# Mutating a minibinder against a DUF192 domain-containing protein

The target is a DUF192 domain-containing protein from Rhodobacterales.

Target sequence: MRQFILSFMMTIWAVTAGAAQLTHCAPDAAIFQTDNGAQRIAIEVAQTADERARGLMFRDSMPQQAGMLFVYPREHDVAFWMKNTLIPLDMVFMDHSGTVVDLHENARPHDETPIPSAQPAQFVLEVNAGQARALGLLPGAIMAHNLVSQPDAAAPCK

Starting binder sequence: MFKENLTKEEELEAMRLIMRYYDDMSIEELQEFVSEEVEAPVEIKKLGEGEVEVDISGRDFILQARQ

The predicted pose of the binder on its target:
């Protein structure tokens, strides 16, 4: 009889999970909710066609825990390449809610093979190769940023 | 004649040709060239310098083509 009561009490503790936490967003940072906690990435934003087309081309280096956020007006199937790109990169593809839907690791400098997203994306974050996995920026992770439409955001800003 | 369906490899080749020859041709010439090379309908719409929206055999993509 005593073990029966303890079994019921343990199942009650699961009720309070799942409320969305509001994030203090900034224009120069992407805040990711990951399985291993929150991660802050310092970013430059590429929001025009010309900014996106140039991207990180000709850059000799980029700091760790820093990247470029590519922003599209809506979700699209997108493809990138590494032409004129001198540093190896990871590409983190996100849907309209800021949820990571695909990850391309270790894109090679100067590789002209197109890298299509596996899913439609509205946001793409490029970081140094190895950073996406090290920081937990995997499918299911969620980006908070003011450029994510706030009614649709999986991780709303405050 | 156009193929009814492209393989993933053929689709990737179409993308590679568009991105590689973007600066060498007009959009209309590039569209015709790639369509002939992959034997499939290809439509290209310029969004900005070095960014294009492409339809490759009914599938739509944004390509970052400028170098």
């Amino acid at each position: 009889m005593r073990q029966f009561i303890l079994s019921f009490m343990m199942t009650i503790w699961a009720v309070t999970a799942g409320a969305a936490q509001l994030t203090h967003c900034a224009p120069d940072a992407a805040i990711f909710q990951t399985d291993n906690g929150a991660q802050r990435i310092a970013i430059e934003v590429a929001q025009t066609a010309d900014e996106r087309a140039r991207g990180l081309m000709f850059r000799d280096s980029m700091p760790q825990q820093a990247g470029m956020l590519f922003v599209y007006p809506r979700e699209h199937d997108v493809a990138f390449w590494m032409k004129n790109t001198l540093i190896p990169l990871d590409m983190v593809f996100m849907d309209h809610s800021g949820t990571v839907v695909d990850l391309h690791e270790n894109a090679r400098p100067h590789d002209e093979t197109p890298i299509p997203s596996a899913q439609p994306a509205q946001f793409v974050l490029e970081v140094n190769a190895g950073q996406a996995r090290a920081l937990g920026l995997l499918p299911g992770a969620i980006m908070a940023h003011n450029l994510v439409s706030q009614p649709d955001a999986a991780a709303p800003c405050k | 004649m156009f193929k009814e369906n492209l393989t993933k490899e053929e689709e990737l080749e179409a993308m590679r040709l568009i991105m590689r020859y973007y600066d060498d041709m007009s959009i209309e010439e590039l569209q015709e060239f790639v369509s002939e090379e992959v034997e499939a309908p290809v439509e290209i719409k310029k969004l900005g310098e070095g960014e294009v929206e492409v339809d490759i055999s009914g599938r739509d993509f944004i390509l970052q083509a400028r170098q």

All structures and binding outcomes here are computed predictions, and none has been measured.

## Step 1: methionine 19 to glutamate

Mutating binder methionine 19 to glutamate moves predicted binding downward from the reference, meaning the best design so far, here the starting sequence.

Met19 sits in the binder's first helix and rests against the target's Phe80, Trp81 and Pro114. With glutamate, no reliable bound arrangement emerges. A likely reason is that these nonpolar rings cannot replace the water a carboxylate loses on burial. Met19 stays.

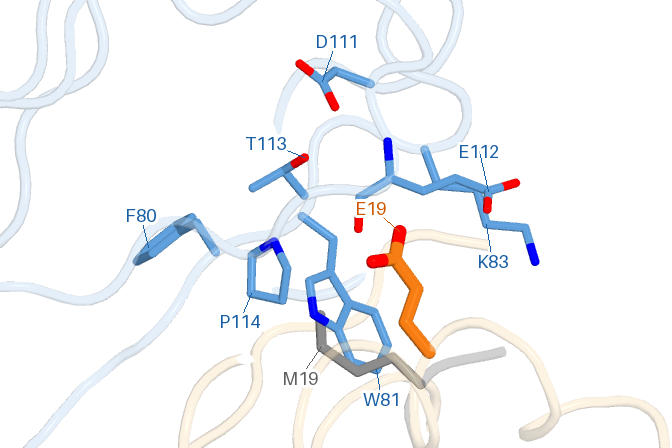
Binder methionine 19 to glutamate, with the old side chain gray, the new one orange, and target residues including Phe80, Trp81 and Pro114 blue. The close-ups each come from a single predicted structure, whose polar contacts are dashed; some don't hold up in repeat predictions, and the text doesn't count them.

## Step 2: methionine 19 to tryptophan

Relative to the reference, methionine 19 to tryptophan is predicted to bind worse.

Tryptophan is hydrophobic, yet this binder cannot be placed with confidence either. Presumably shape matters too: methionine can bend to fit the target's Phe80, Trp81 and Pro114, whereas a broad, rigid indole has fewer options. The mutation is dropped.

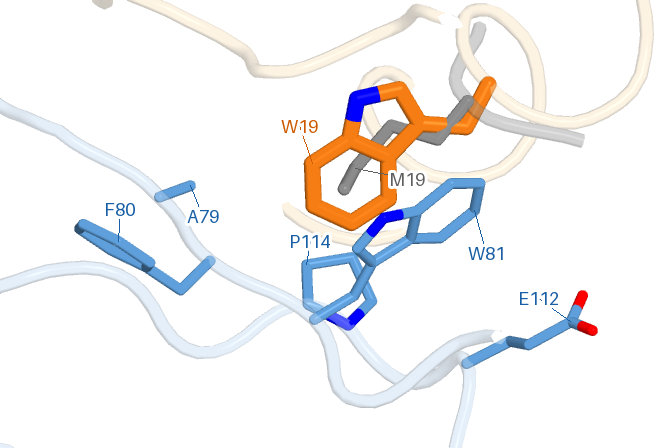
Binder methionine 19 to tryptophan beside target Phe80, Trp81 and Pro114.

## Step 3: glutamate 51 to methionine, glutamine 67 to phenylalanine

Swap glutamate 51 to methionine and glutamine 67 to phenylalanine, and the modelled binder ends up weaker.

Glu51, on the binder's second strand, touches target Ala49 and forms a salt bridge with target Arg52. The binder's terminal Gln67 only grazes target Met57, Trp81 and Lys83. The variant has no dependable placement. Losing the charge pair is a plausible cause, but the two effects cannot be separated. Neither mutation is kept.

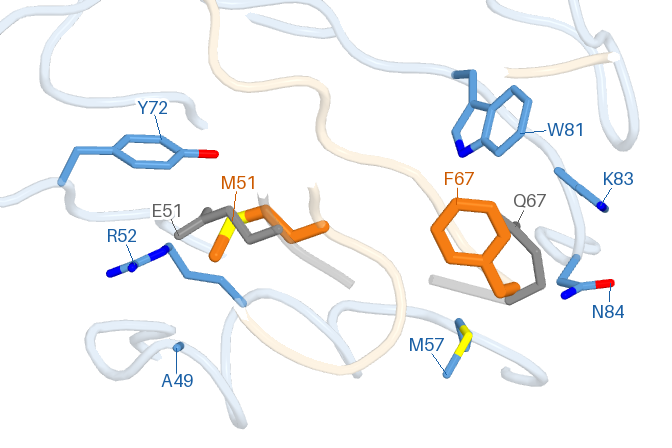
Binder glutamate 51 to methionine and glutamine 67 to phenylalanine, with target Ala49, Arg52, Met57 and Trp81.

## Step 4: aspartate 60 to threonine

For the binder carrying aspartate 60 to threonine, predicted association is on par with the reference.

Asp60, on the binder's third strand, just brushes target His76 and Asp77, and threonine brushes only the latter. Contacts appear elsewhere, including a salt bridge from binder Arg59 to target Asp77, but bring no net gain. Asp60 remains.

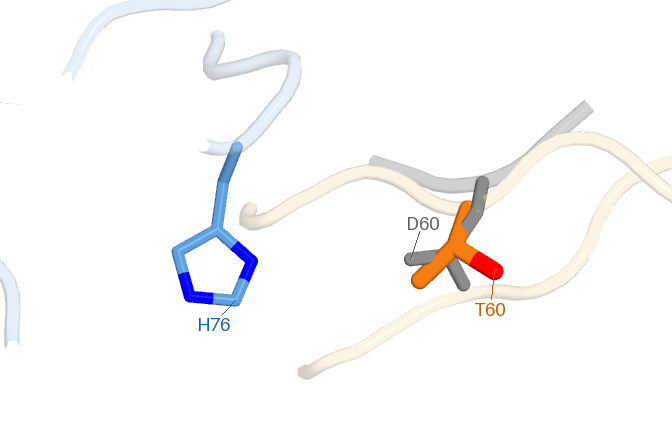
Binder aspartate 60 to threonine near target His76.

## Step 5: isoleucine 62 to valine

Versus the reference, the isoleucine 62 to valine variant is expected to be an equally good binder.

Ile62, on the binder's third strand, lies against target His76 and Val78, while its backbone pairs with that of target Asp77 and Ala79. Valine keeps those hydrogen bonds and contacts target Tyr72 and His76. Both side chains are beta-branched and suit a strand, which probably explains the tolerance. The reference keeps isoleucine.

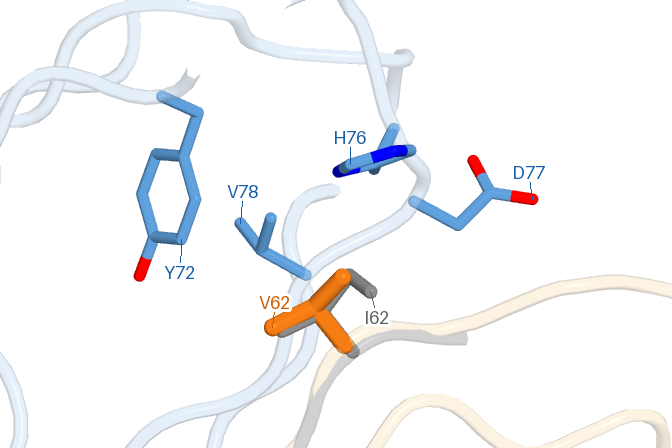
Binder isoleucine 62 to valine among target Tyr72, His76, Asp77 and Val78.

## Step 6: glutamine 64 to tyrosine

With glutamine 64 to tyrosine, the direction of predicted binding is downward.

Gln64, further along the binder's third strand, nestles against target Arg52 and Phe80, hydrogen bonds to target Tyr72, and makes backbone hydrogen bonds with target Ala79 and Trp81. Tyrosine leaves the binding geometry uncertain. Its ring may be too bulky for a site that accommodates a slender amide. Gln64 stays.

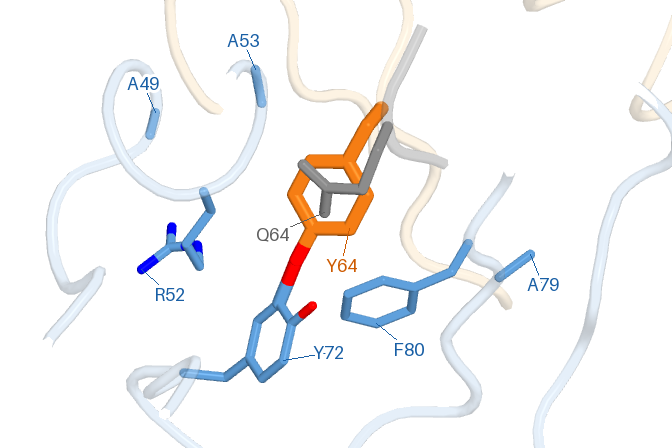
Binder glutamine 64 to tyrosine with target Arg52, Tyr72, Ala79 and Phe80.

## Step 7: glutamate 51 to tryptophan, glutamine 64 to aspartate

Relative to the reference, glutamate 51 to tryptophan plus glutamine 64 to aspartate is computed to bind worse.

No convincing complex results. Tryptophan cannot reproduce the salt bridge to target Arg52, and aspartate may be too short to reach target Tyr72 while bringing charge near target Phe80. Either could be responsible, and both are discarded.

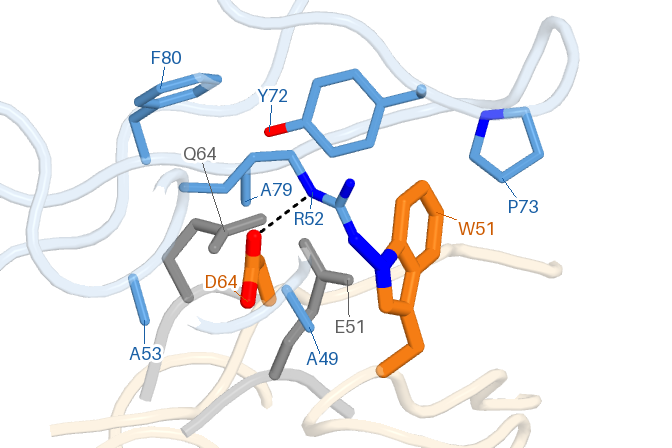
Binder glutamate 51 to tryptophan and glutamine 64 to aspartate, with target Ala49, Arg52, Tyr72 and Phe80.

## Step 8: aspartate 60 to serine

Change aspartate 60 to serine and the design is predicted to bind just like the reference.

Like threonine, serine retains only a glancing contact with target Asp77. Two neutral replacements now suggest that the charge at binder position 60 contributes little. The reference is unchanged.

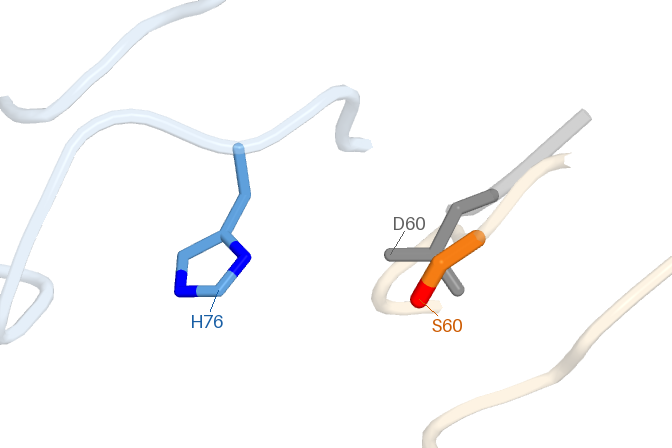
Binder aspartate 60 to serine near target His76.

## Step 9: methionine 19 to leucine, glutamine 64 to tyrosine

For the binder carrying methionine 19 to leucine and glutamine 64 to tyrosine, modelled association is disfavored relative to the reference.

Both original side chains touch target Phe80, and the variant has no trustworthy bound position. Tyrosine was already unfavorable alone, so this says little about leucine. Neither is carried forward.

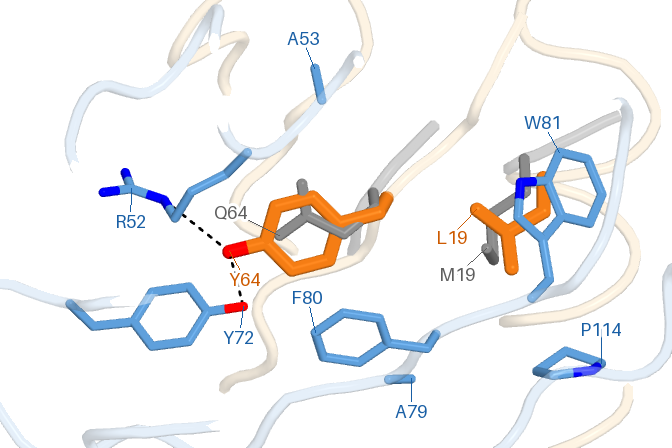
Binder methionine 19 to leucine and glutamine 64 to tyrosine, with target Tyr72, Phe80, Trp81 and Pro114.

## Step 10: alanine 65 to isoleucine

Versus the reference, the alanine 65 to isoleucine variant is predicted to be the stronger binder by far.

Ala65, in the loop after the binder's third strand, hardly reaches target Trp81. Isoleucine settles against it. Neighboring binder Arg66 also gains contact with target Met57 and hydrogen bonds to target Trp81. The larger hydrocarbon probably covers indole surface that a methyl group leaves exposed, and its branching may steady the binder's tail. This variant becomes the reference.

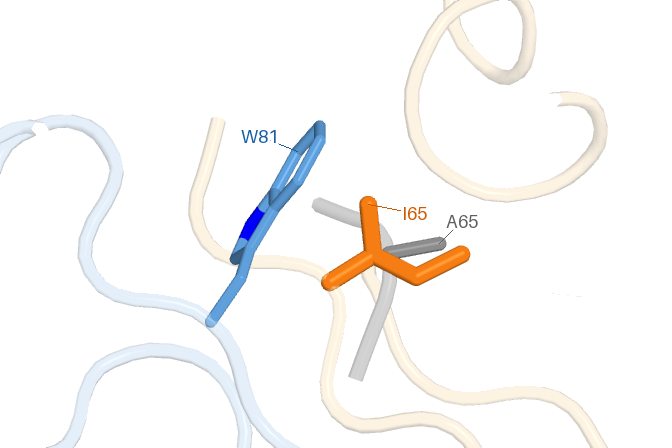
Binder alanine 65 to isoleucine beside target Trp81.

## Step 11: glutamate 51 to leucine

Glutamate 51 to leucine sends predicted binding sharply downward.

Leucine could in principle still touch target Ala49, but it cannot pair with the charge of target Arg52, and the binder loses its well-defined placement. Because this mutation comes alone, it is the clearest sign that the salt bridge probably matters. Binder Glu51 stays.

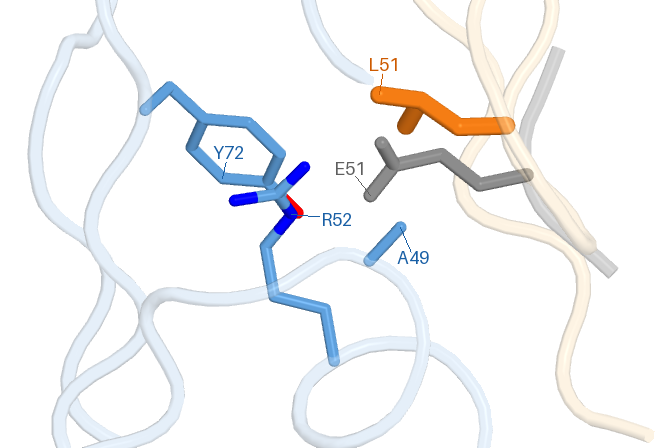
Binder glutamate 51 to leucine with target Ala49, Arg52 and Tyr72.

## Step 12: leucine 63 to glutamate, arginine 66 to tyrosine

Relative to the reference, leucine 63 to glutamate plus arginine 66 to tyrosine is expected to bind about the same.

Binder position 63, on the third strand, only skims target Ala79 with either side chain. Binder Arg66 contacts target Met57 and Trp81, hydrogen bonds to the latter, and forms a salt bridge with target Glu126. Tyrosine trades these for contact with target Ala53, while binder Ile65 gains a backbone hydrogen bond to target Trp81. Gains and losses may cancel, and the pair is not adopted.

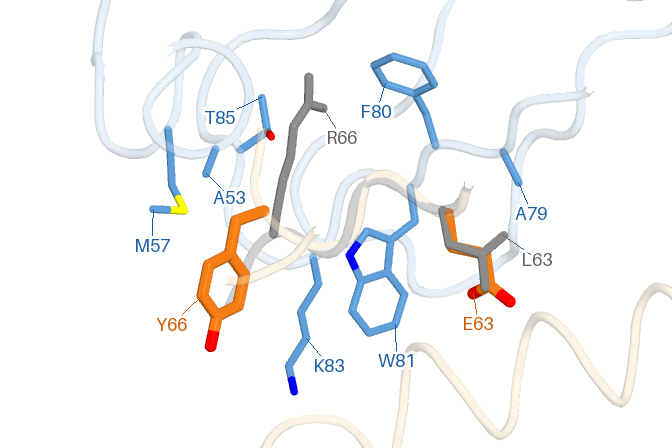
Binder leucine 63 to glutamate and arginine 66 to tyrosine, with target Ala53, Met57, Ala79 and Trp81.

## Step 13: glutamate 49 to aspartate

Swap glutamate 49 to aspartate and computed binding ends up level with the reference.

This binder loop residue lightly touches target Asp50 and Ala53, and only Ala53 once shortened. Hydrogen bonding to target Trp81 shifts from binder Arg66 to Ile65. Keeping the same charge at a peripheral site probably changes little. Binder Glu49 is retained.

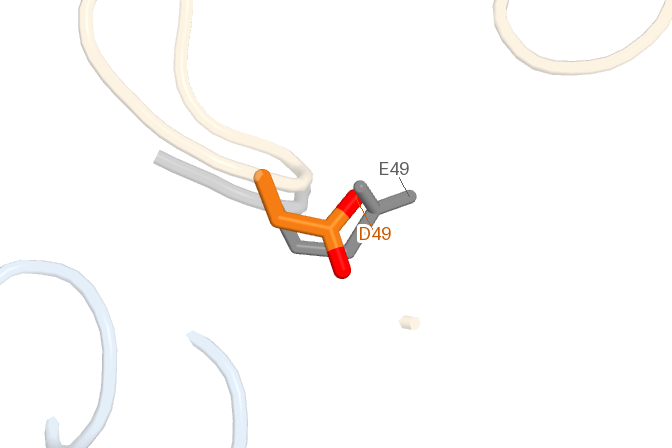
Binder glutamate 49 to aspartate, with no target residue near enough to draw.

## Step 14: methionine 19 to leucine, arginine 66 to histidine

With methionine 19 to leucine and arginine 66 to histidine, predicted association is less favorable than for the reference.

Leucine keeps target Trp81 and Pro114 but misses Phe80. Histidine keeps target Met57 and adds a backbone hydrogen bond to target Asn84, but gives up target Trp81 and Glu126. The side chain of binder Ile65 also comes away from target Trp81. Poorer coverage of the two aromatic rings may explain the decline, though neither mutation is isolated. Both are dropped.

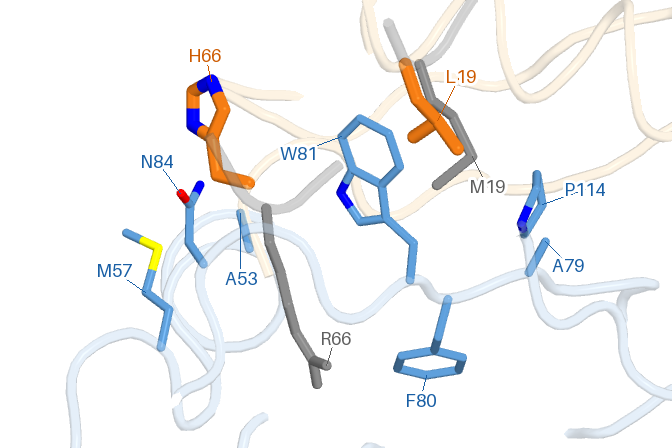
Binder methionine 19 to leucine and arginine 66 to histidine, with target Met57, Phe80, Trp81 and Pro114.

## Step 15: phenylalanine 61 to tryptophan, glutamine 64 to valine

Versus the reference, the variant with phenylalanine 61 to tryptophan and glutamine 64 to valine is modelled as the weaker binder.

On the binder's third strand, tryptophan extends position 61's reach from target Asp77 to Val78 and Pro116 as well. Valine preserves backbone pairing with target Ala79 and contact with Phe80, but loses target Arg52 and Tyr72, including the hydrogen bond. Those losses plausibly outweigh the added surface. Neither mutation is kept.

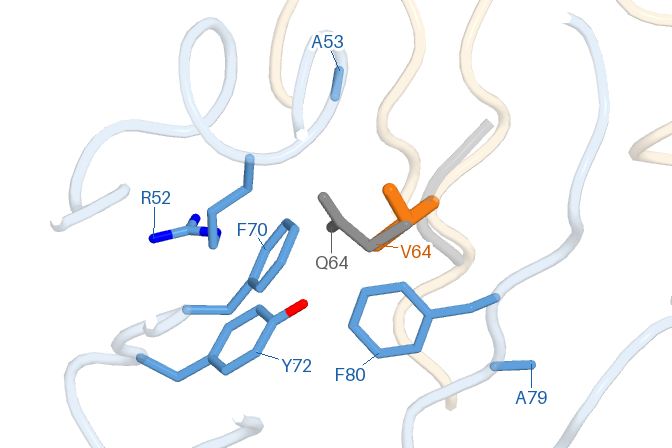
Binder glutamine 64 to valine with target Arg52, Tyr72, Ala79 and Phe80.

## Step 16: glycine 48 to alanine, arginine 66 to phenylalanine

Glycine 48 to alanine together with arginine 66 to phenylalanine moves predicted binding upward.

On the binder's first strand, alanine meets target Ala49 and Asp50, which glycine scarcely reaches. Phenylalanine keeps target Met57 but gives up arginine's links to target Trp81 and Glu126. Meanwhile, target Trp81 gains contact with binder Arg20 and a backbone hydrogen bond with binder Ile65. Added nonpolar contact or a stiffer strand could help, but the credit belongs to the pair. Both enter the reference.

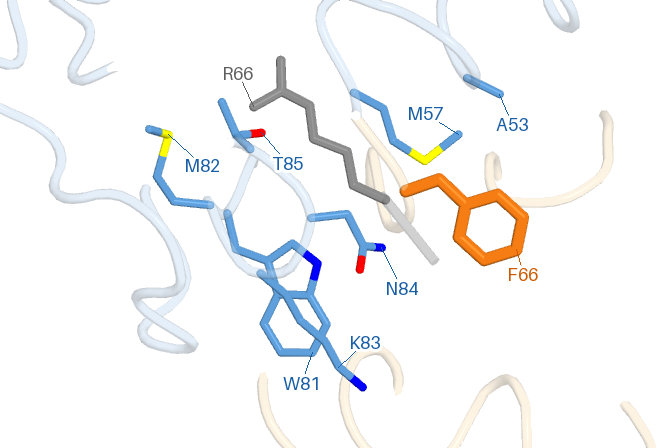
Binder arginine 66 to phenylalanine with target Ala53, Met57, Trp81 and Asn84.

## Step 17: glutamate 29 to serine, glutamine 64 to proline

Relative to the reference, glutamate 29 to serine plus glutamine 64 to proline is predicted to bind worse.

Position 29, in the binder's second helix, makes no lasting target contact either way. Proline touches target Trp81 but loses glutamine's contacts with target Arg52, Tyr72, Ala79 and Phe80. Lacking a backbone amide hydrogen, proline pairs poorly in a strand, making it the likelier cause. Both mutations are rejected.

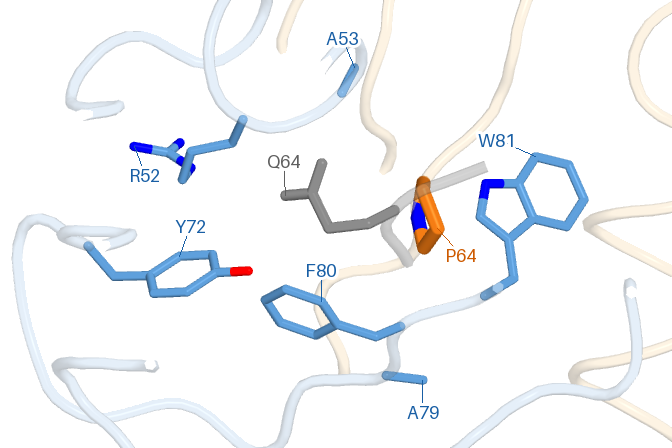
Binder glutamine 64 to proline with target Arg52, Tyr72, Ala79 and Trp81.

## Step 18: phenylalanine 66 to tyrosine

Change phenylalanine 66 to tyrosine and the modelled binder ends up stronger.

The ring's contact moves from target Met57 to Ala53, and binder Gln67 gains hydrogen bonds to target Thr85 and the backbone of target Trp81. The hydroxyl has no evident hydrogen bond partner on the target, so it may act by repositioning the tail. Tyrosine showed no gain in step 12, but there it replaced arginine in a binder with Glu63 and Gly48. Tyr66 joins the reference.

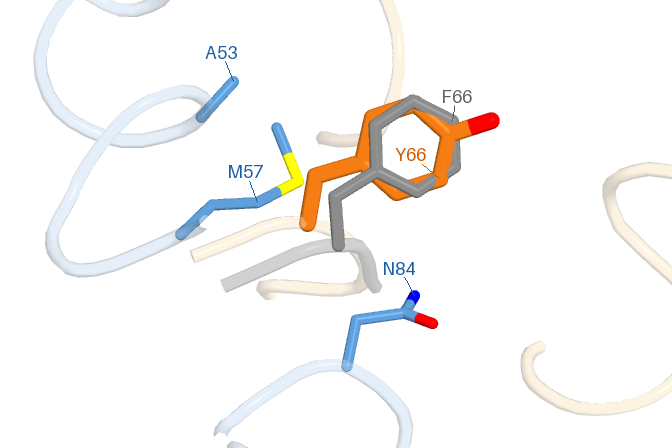
Binder phenylalanine 66 to tyrosine with target Ala53, Met57 and Asn84.

## Step 19: aspartate 55 to tyrosine, isoleucine 65 to proline

For the binder carrying aspartate 55 to tyrosine and isoleucine 65 to proline, predicted association is strongly disfavored relative to the reference.

Position 55, on the binder's second strand, has no persistent target contact in either form. Proline retains a backbone hydrogen bond to target Trp81 but no longer lies against it. Binder Gln64 loses its pairing with target Ala79, and binder Met19 loses target Phe80. Proline probably distorts this region, although an effect of the tyrosine cannot be excluded. Neither is kept.

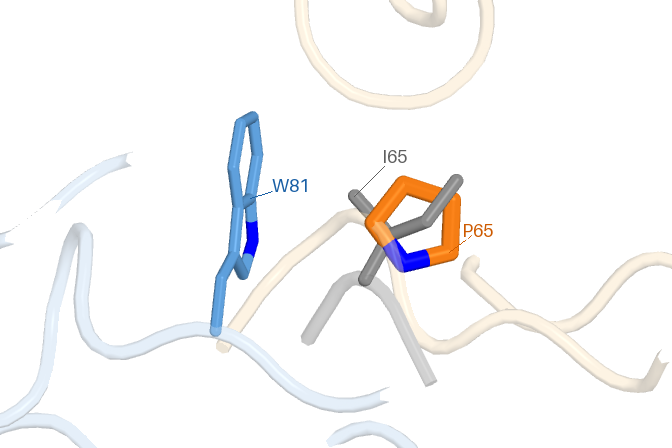
Binder isoleucine 65 to proline beside target Trp81.

## What this target wants from a binder

The best design comes from step 18 and is predicted to bind far better than the start. It carries glycine 48 to alanine, alanine 65 to isoleucine and arginine 66 to tyrosine.

Final sequence: MFKENLTKEEELEAMRLIMRYYDDMSIEELQEFVSEEVEAPVEIKKLAEGEVEVDISGRDFILQIYQ

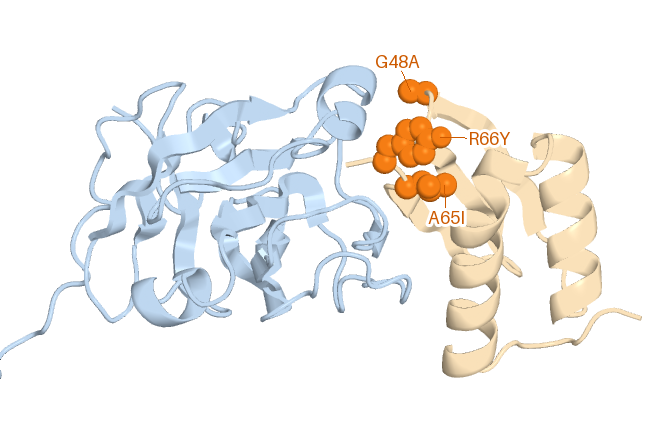
The whole final complex, with the target pale blue, the binder pale orange, and side chains that differ from the start as orange spheres.

The predictions favor a binder strand that pairs with target Asp77 and Ala79. On the binder, isoleucine or valine suits position 62, and glutamine at 64 supplies a hydrogen bond to target Tyr72. They also favor flexible Met19 against target Phe80, Trp81 and Pro114, and acidic Glu51 opposite target Arg52.

In the binder's tail, hydrophobic Ile65 against target Trp81 gives the largest predicted gain, and tyrosine is preferred to phenylalanine at 66. Binder Ala48 is supported only as part of a pair, while positions 49 and 60 tolerate the modest changes tried.

The predictions argue against glutamate or tryptophan at binder position 19, hydrophobic replacements at 51, giving up glutamine at 64, and proline at 64 or 65.